A nanobody against a bacterial TerB family protein

The starting design was a 123-residue nanobody set against a largely helical site on a bacterial TerB family tellurite resistance protein.

Target sequence: MFLNKLSNNEKNAFLELAHYIARSDNDFSDKQKAIIQTYCLEMQINNIDFNQSSFEIKSVLENFKTENSQKIILLELMALVYSDNILHDKERDVLNQIIEIFNFNPALLNVYSEWTKSILAITAQGQALLEL

Starting nanobody: QVQLVETGGGLVQAGGSLRLSCAASGSTFLLAVMGWFRQAPGKEREFVATINLDTGNTYYADSVKGRFTISRDNGKNMVYLQMHSLKPEDTAIYYCAAIPRLRYSVGGAYQYWGQGTQVTVSS

This is the structural model for those sequences.
């Protein structure tokens, strides 16, 4: 959606976050793999060999210096995790950590979650109408 | 309704070249992204290459970078996969796939798939 507005450092950091959250429940789905490939297409960066043992969430999040970038990555991560139509507990925990580290209102998780579910449903409807 | 049909598969010797074509028909104005996947016998289907139909931006799997080129002809609703320096490991059924425009904008996965075309690289 808005990944082309990120700086190069932010794009690389976002890719690490996407891998981390998608793998947090040990169910890195084929849909999530495909979405990460489309992130690489959109951002024009190479995918990575993600190393979970070296990942430190606070260090990665320091790359997002502006509130706009922080909101962009939160929305994009929410869309990634809802690709399977279920927000798993560990994915929820990671998103809550991000909200807490950015010092956002904790209620933002529910607001972004409901928006993401709504936009996915409306988008599927619109796609179906255009195919008729 | 979008239909994808692959052509251009066949038998080729190692080091050779082959060009695959994917023809899209139906509501093709809906498509934002097209790509190629492959499945070797006894293996999972794997990503090969993808192209944004609007910008022309491309992204490749590491295993094919520098050897394969994805391209588009929007006027003919065609996407191509030009394969060079083919290896026996490239032997697979190659599938064309597409992401609808509205789905792509919200992190959608590939929704439309072709029937596949066989590529066999002999040593």
């Amino acid at each position: 959606m808005f990944l082309n507005k990120l700086s190069n450092n932010e794009k690389n950091a976002f890719l690490e976050l996407a891998h981390y959250i998608a793998r947090s429940d040990n169910d890195f789905s084929d849909k999530q793999k495909a979405i990460i490939q489309t992130y690489c297409l959109e951002m024009q960066i190479n995918n990575i060999d993600f190393n979970q043992s070296s990942f430190e969430i606070k260090s990665v999040l320091e790359n997002f210096k502006t509130e706009n970038s922080q909101k962009i990555i939160l929305l994009e991560l929410m869309a990634l995790v809802y690709s399977d139509n279920i927000l798993h507990d560990k994915e929820r925990d990671v998103l809550n950590q991000i909200i807490e580290i950015f010092n956002f209102n904790p209620a933002l998780l529910n607001v972004y979650s409901e928006w993401t579910k709504s936009i996915l449903a409306i988008t599927a409807q619109g796609q179906a109408l255009l195919e008729l | 309704q979008v239909q994808l049909v692959e052509t251009g598969g066949g038998l080729v010797q190692a080091g050779g070249s082959l060009r695959l074509s994917c023809a899209a028909s139906g509501s093709t104005f809906l498509l934002a992204v097209m790509g190629w996947f492959r499945q070797a016998p006894g293996k999972e289907r794997e990503f090969v290459a993808t192209i944004n139909l609007d910008t022309g931006n491309t992204y490749y799997a590491d295993s094919v970078k520098g050897r394969f080129t994805i391209s588009r002809d929007n006027g003919k609703n065609m996407v191509y996969l030009q394969m060079h320096s083919l290896k026996p490991e490239d032997t697979a059924i190659y599938y064309c796939a597409a992401i609808p425009r509205l789905r792509y904008s919200v992190g959608g996965a590939y929704q439309y798939w072709g029937q596949g075309t066989q590529v066999t690289v002999s040593s």

Residues are numbered sequentially along each chain, not by an antibody scheme. Every structure and change in binding described here was computed, and none was measured.

The nanobody's CDR2 and nearby framework lay along the target's Q37 to N47, with binder Y59 against Q37, C40 and L41. CDR3 reached the target's K31 and T38 and the stretch from I119 to E131, where binder Y112 hydrogen-bonded to E131. From CDR1, L30 rested on the target's L130 and E131. Each new design was made from the best so far, the working design, and compared with it.

1. Given S105L in CDR3, the model expected improved binding. Serine and leucine alike only grazed the target's M1, although binder Y110 gained contact with target A34. The leucine may have helped the loop settle, but its own contacts did not explain the gain. This became the working design.

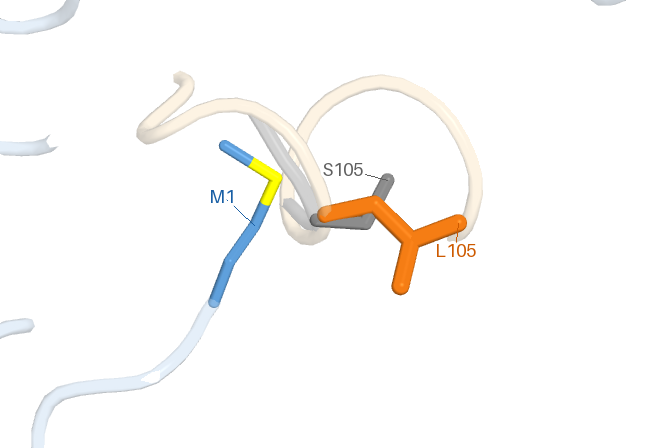
S105L beside target M1, with the old side chain gray, the new one orange and target residues blue, as in all the close-ups. Each close-up shows one of several predicted models, with close polar atoms joined by dashes; the description keeps to bonds found in a majority of the models.

2. The pair Y59H+R103L, in CDR2 and CDR3, strengthened predicted binding. Histidine kept tyrosine's contacts with target Q37, C40 and L41, and traded a hydrogen bond to the N47 backbone for one to Q37. Position 103 touched the target only lightly with either side chain. Binder F37 gained target A34, while binder Q111 lost its hydrogen bond to Q127. Both swaps were carried forward, their shares of the credit unknown.

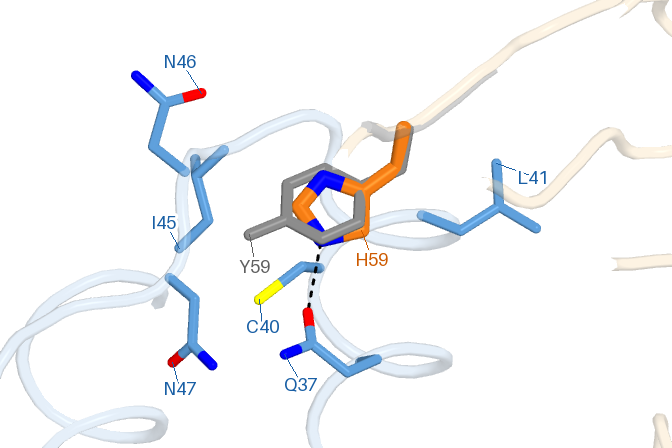
Y59H with target Q37, C40, L41 and N47.

3. In the T50Y+H59N variant, the predicted interaction was greatly weakened. The model could not place this binder reliably. Both CDR2 residues had lain against target L41, so a bulky tyrosine may have crowded that patch while asparagine covered less of it. The working design stayed.

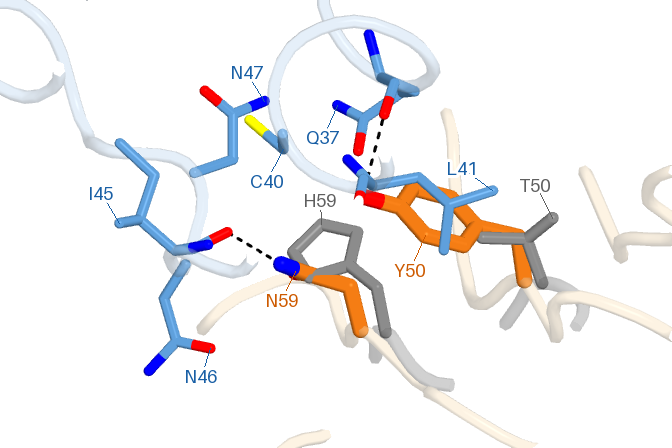
T50Y+H59N with target Q37, C40 and L41.

4. Given A109K+Y112K in CDR3, the model expected far poorer binding. Again no dependable pose emerged. Binder A109 had sat against target K31 and I35, where another positive charge might be unwelcome, and the tyrosine that bonded to target E131 was gone. Neither swap was kept.

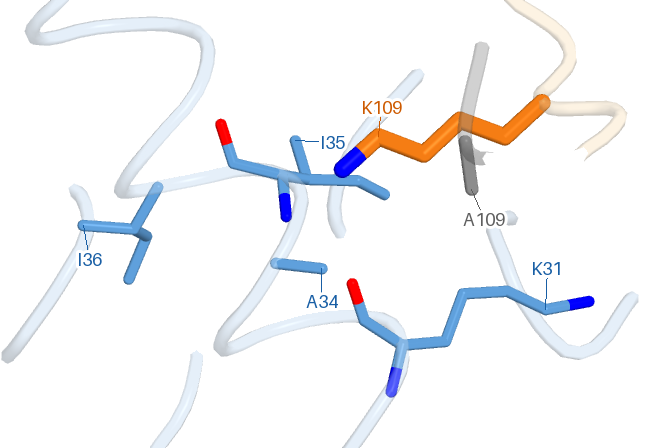
A109K, laid onto the earlier design's pose, with target K31, A34 and I35.

5. The CDR3 swap A109I left predicted binding about as it was. Isoleucine made no lasting contact where alanine had touched target K31 and I35, suggesting that those contacts contributed little. Alanine stayed.

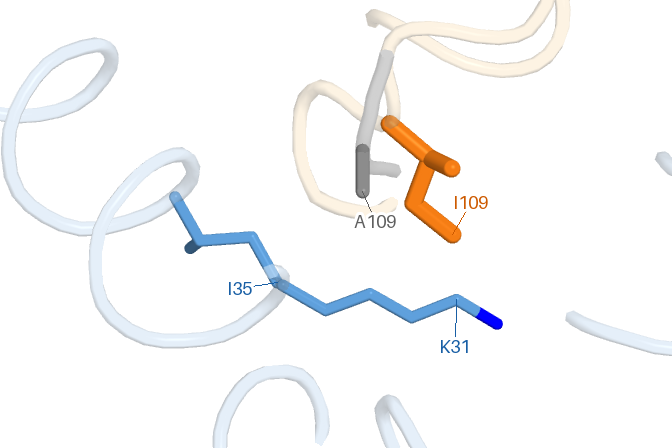
A109I with target K31 and I35.

6. In the F29H+Y104W variant, the predicted interaction was roughly preserved. In CDR1, histidine lost phenylalanine's faint contact with target L130. In CDR3, tryptophan extended tyrosine's reach from target T38 to L41 and E42. Binder V106 gained target M1, but binder Y110 lost A34. The broader ring brought no net benefit in this pairing, which was set aside.

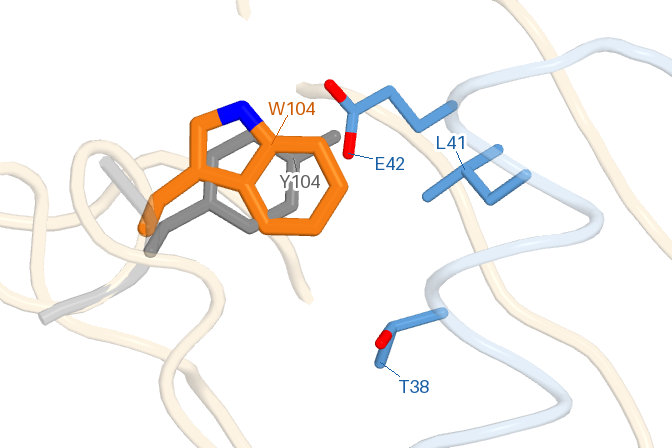
Y104W with target T38, L41 and E42.

7. Given H59Y+V106S, the model expected diminished binding. Tyrosine regained its bond to the target's N47 backbone but lost hold of Q37. In CDR3, serine hydrogen-bonded to target T123, whereas valine had nestled against L120 and T123. Losing either the Q37 bond or that nonpolar contact could account for the decline. The working design stood.

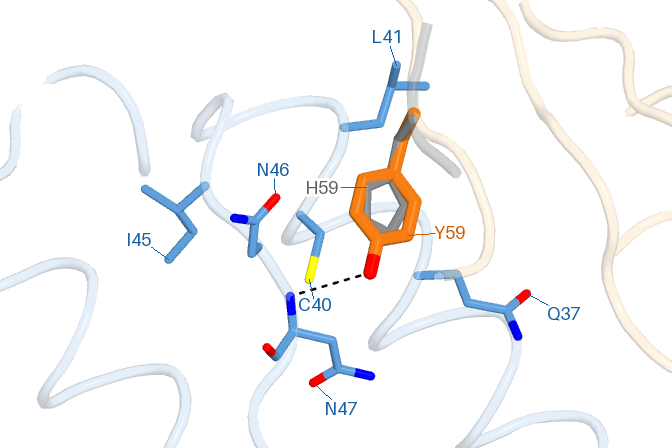
H59Y with target Q37, C40, L41 and N47.

8. The single CDR3 swap Y112K sharply weakened predicted binding. Lysine formed a salt bridge with target E131 in place of tyrosine's hydrogen bond. However, binder L30 lost E131, binder T58 lost its backbone bond to Q44, and binder H59 lost its packing against Q37. Such scattered losses suggested that the ring helped seat the whole nanobody, something a charge pair did not replace. Tyrosine stayed.

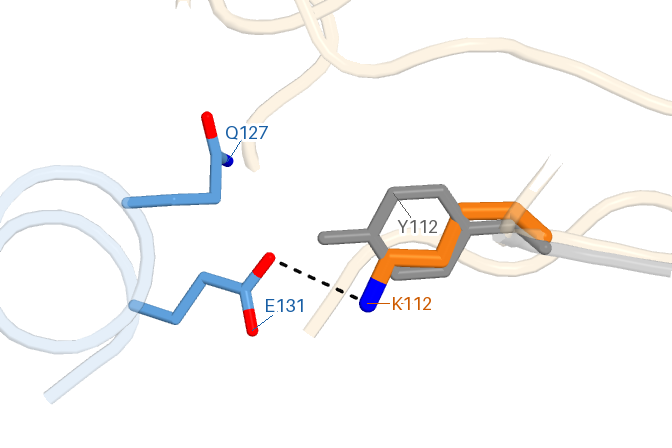
Y112K with target Q127 and E131.

9. In the Y112G variant, the predicted interaction was much weaker. Glycine offered nothing to target E131. Binder F37 and Y104 also came away from target A34 and T38, though binder V106 gained M1. With no charge introduced, this pointed to the loss of tyrosine itself as the problem, and the swap was dropped.

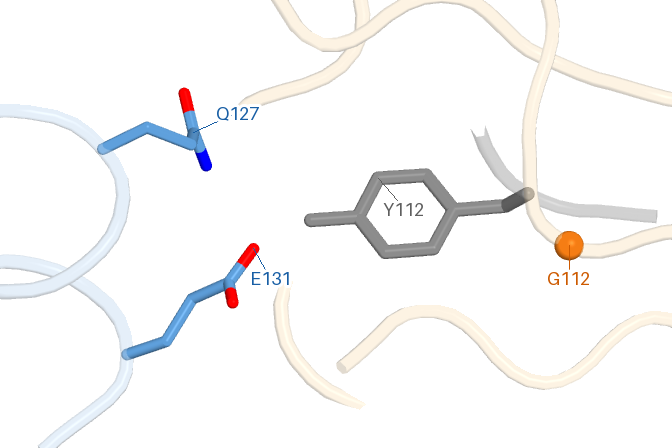
Y112G with target Q127 and E131.

10. Given S27G+Y112R, the model expected greatly diminished binding. It found no trustworthy placement. Binder S27, in CDR1, had only brushed target E131, so replacing Y112 was the likelier cause, though arginine was not tested alone. The working design was unchanged.

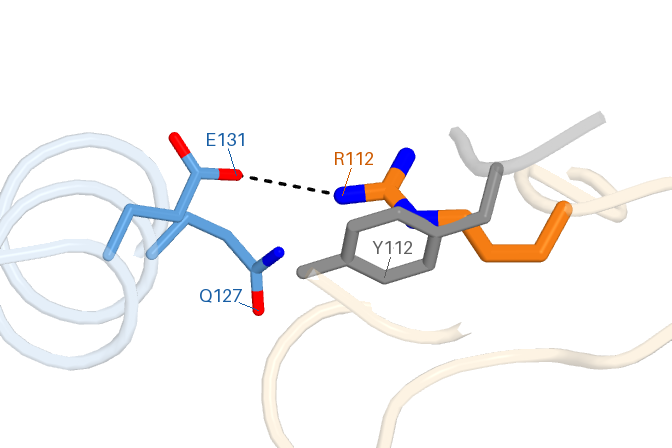
Y112R with target Q127 and E131.

11. The pair L30M+G108H, in CDR1 and CDR3, strengthened predicted binding. Methionine kept leucine's contact with target L130 and exchanged E131 for Q127. Where glycine had made no stable contact, histidine lay against target T38 and Y39, hydrogen-bonded to E42, and bonded to T38 through backbone. Binder I99 also reached T38, and binder L105 formed a backbone-to-backbone bond with target M1. A ring that can also hydrogen-bond plausibly suited this partly polar patch, although methionine may have contributed too. This became the working design.

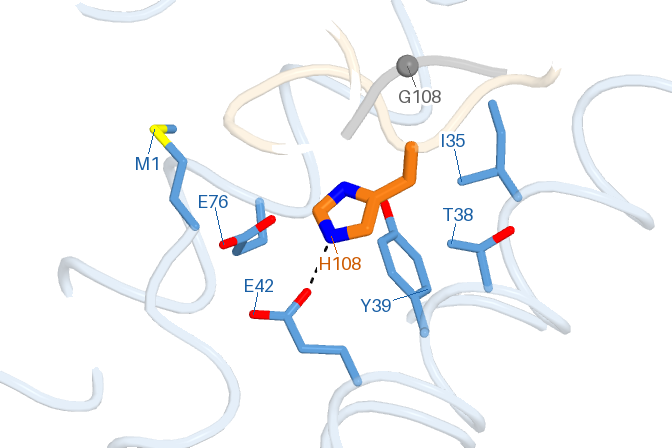
G108H with target I35, T38, Y39 and E42.

12. In the V33P+L102F variant, the predicted interaction was weakened. In CDR1, proline touched target L41 as valine had. In CDR3, phenylalanine added target T123 and L130 to leucine's G126 and Q127. Binder A109 regained K31, but binder L105 and Y110 lost M1 and A34. A stiffer backbone or a bulkier ring may have displaced the loops. Neither swap was retained.

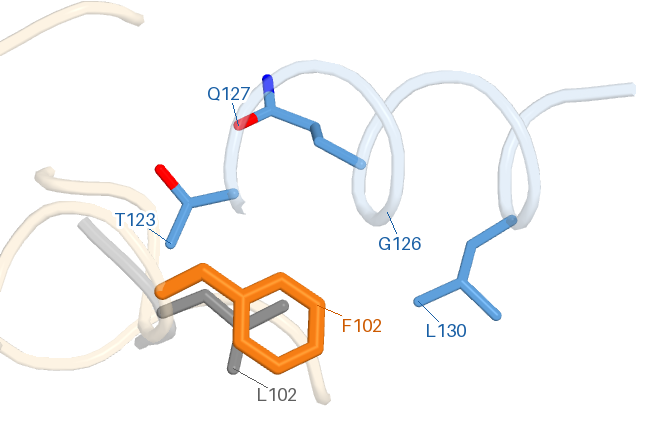
L102F with target T123, G126, Q127 and L130.

13. Given R101L in CDR3, the model expected essentially unaltered binding. Arginine had only skimmed target Q127, and leucine made no persistent contact, consistent with a peripheral position. Binder M30 lost Q127 and binder L105 lost its M1 bond, at little apparent cost. Arginine stayed.

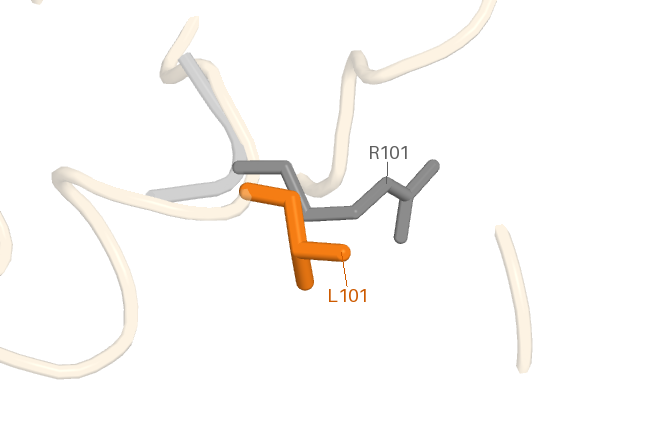
R101L, with no target residue close enough to be drawn.

14. The pair H59Y+V106S, now on the newer working design, greatly weakened predicted binding. Tyrosine again exchanged target Q37 for the N47 backbone. Serine bonded to target T123 and touched L120, but lost valine's contact with I119. Binder M30 and F37 lost target Q127 and A34, and binder E44 lost its salt bridge to K33. As in design 7, the new hydrogen bonds did not compensate, and the pair was discarded.

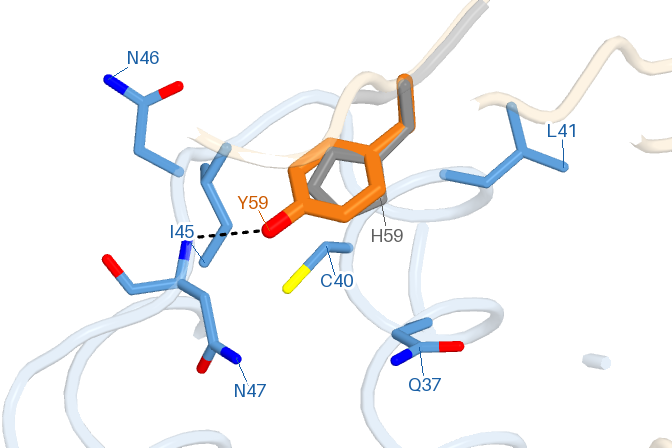
H59Y with target Q37, C40, L41 and N47.

15. In the N57D+L105E variant, the predicted interaction was severely weakened. No reliable pose remained to inspect. Binder N57 had rested against target Q44, and binder L105 had bonded through its backbone to M1. Acidic side chains may have been costly to bury there, or repelled by target carboxylates such as E42. Both swaps were dropped.

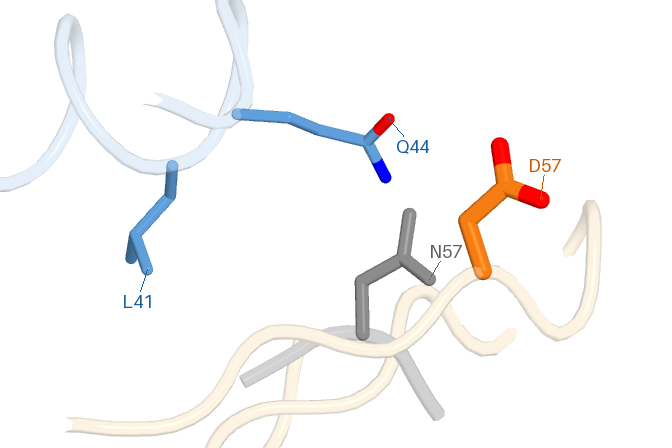
N57D with target L41 and Q44.

16. Given N57G+H59Y in CDR2, the model expected much poorer binding. Glycine left only glancing contact with target L41 and Q44. Tyrosine covered target Q37, C40, L41 and N46 and bonded to the N47 backbone, but lacked histidine's bond to Q37. Binder M30, F37 and I99 all lost contacts, hinting at a shifted pose. The working design held.

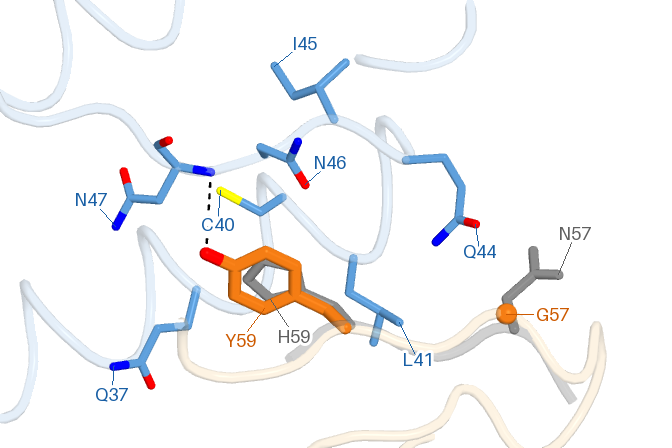
N57G+H59Y with target Q37, C40, L41, Q44 and N47.

17. The single CDR2 swap H59E sharply weakened predicted binding. Glutamate still touched target C40 and L41 but lost Q37 altogether. Binder Y104, L105 and A109 lost target T38, M1 and I35, although binder Y110 picked up T38. A carboxylate seemed a poor substitute for a ring that both covered this nonpolar patch and bonded to Q37. Histidine stayed.

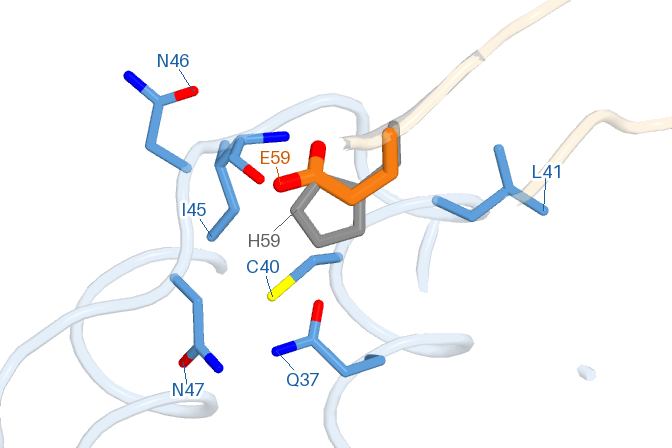
H59E with target Q37, C40 and L41.

18. In the N57G+H108G variant, the predicted interaction was weakened. G57 again only brushed the target, and G108 gave up histidine's hold on target T38, Y39 and E42. Binder L103 and A109 gained contacts, while binder M30, F37 and I99 lost the same ones as in design 16. This fitted a useful role for H108, but the accompanying N57G prevented a clean test. Neither swap was kept.

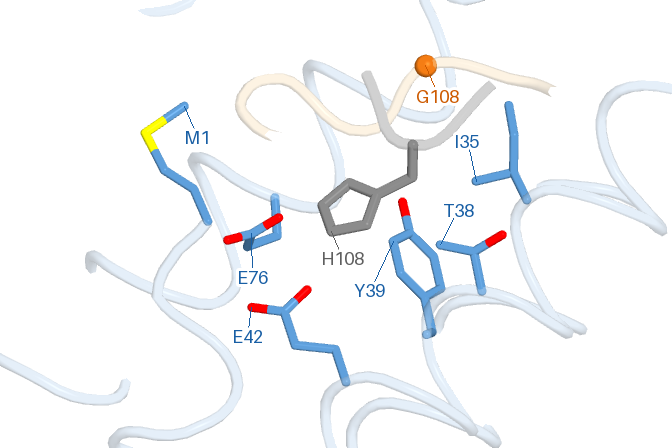
H108G with target I35, T38, Y39 and E42.

The best overall was design 11, carrying L30M+Y59H+R103L+S105L+G108H. It was predicted to bind far better than the start, with a confidently modelled interface.

Final nanobody: QVQLVETGGGLVQAGGSLRLSCAASGSTFMLAVMGWFRQAPGKEREFVATINLDTGNTHYADSVKGRFTISRDNGKNMVYLQMHSLKPEDTAIYYCAAIPRLLYLVGHAYQYWGQGTQVTVSS

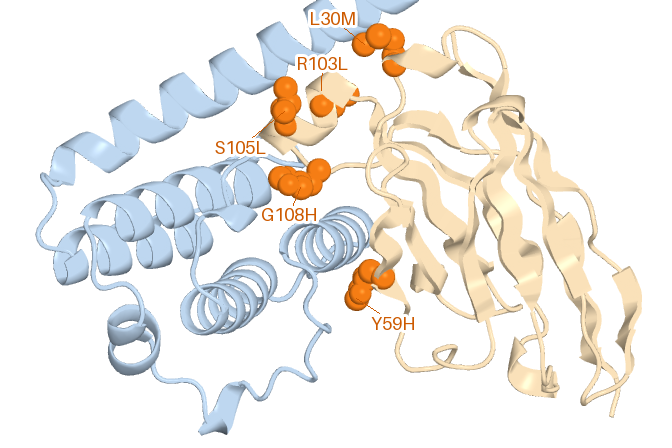
The final complex, with the target pale blue, the binder pale orange and the side chains that differ from the start as orange spheres.

For this target, the predictions favored a binder that held both the Q37 to Q44 stretch and the helix leading to E131. The clearest preferences were for tyrosine at binder position 112, bonding to and lying against target E131, and histidine at binder position 59, covering target C40 and L41 while bonding to Q37. On evidence from paired swaps, they also favored binder H108 against target T38, Y39 and E42, nonpolar V106 against I119 and L120, N57 beside Q44, and M30 against Q127 and L130. Leucine was preferred to serine at binder position 105, while positions 101 and 109 tolerated the nonpolar replacements tried.

The predictions argued against lysine or glycine at binder position 112 and glutamate at 59. Less directly, they disfavored arginine at 112, a return to tyrosine at 59, serine at 106, glycine at 57, and acids at 57 and 105 together. A new salt bridge or a wider ring did not by itself mean better predicted binding, particularly when contacts elsewhere slipped away.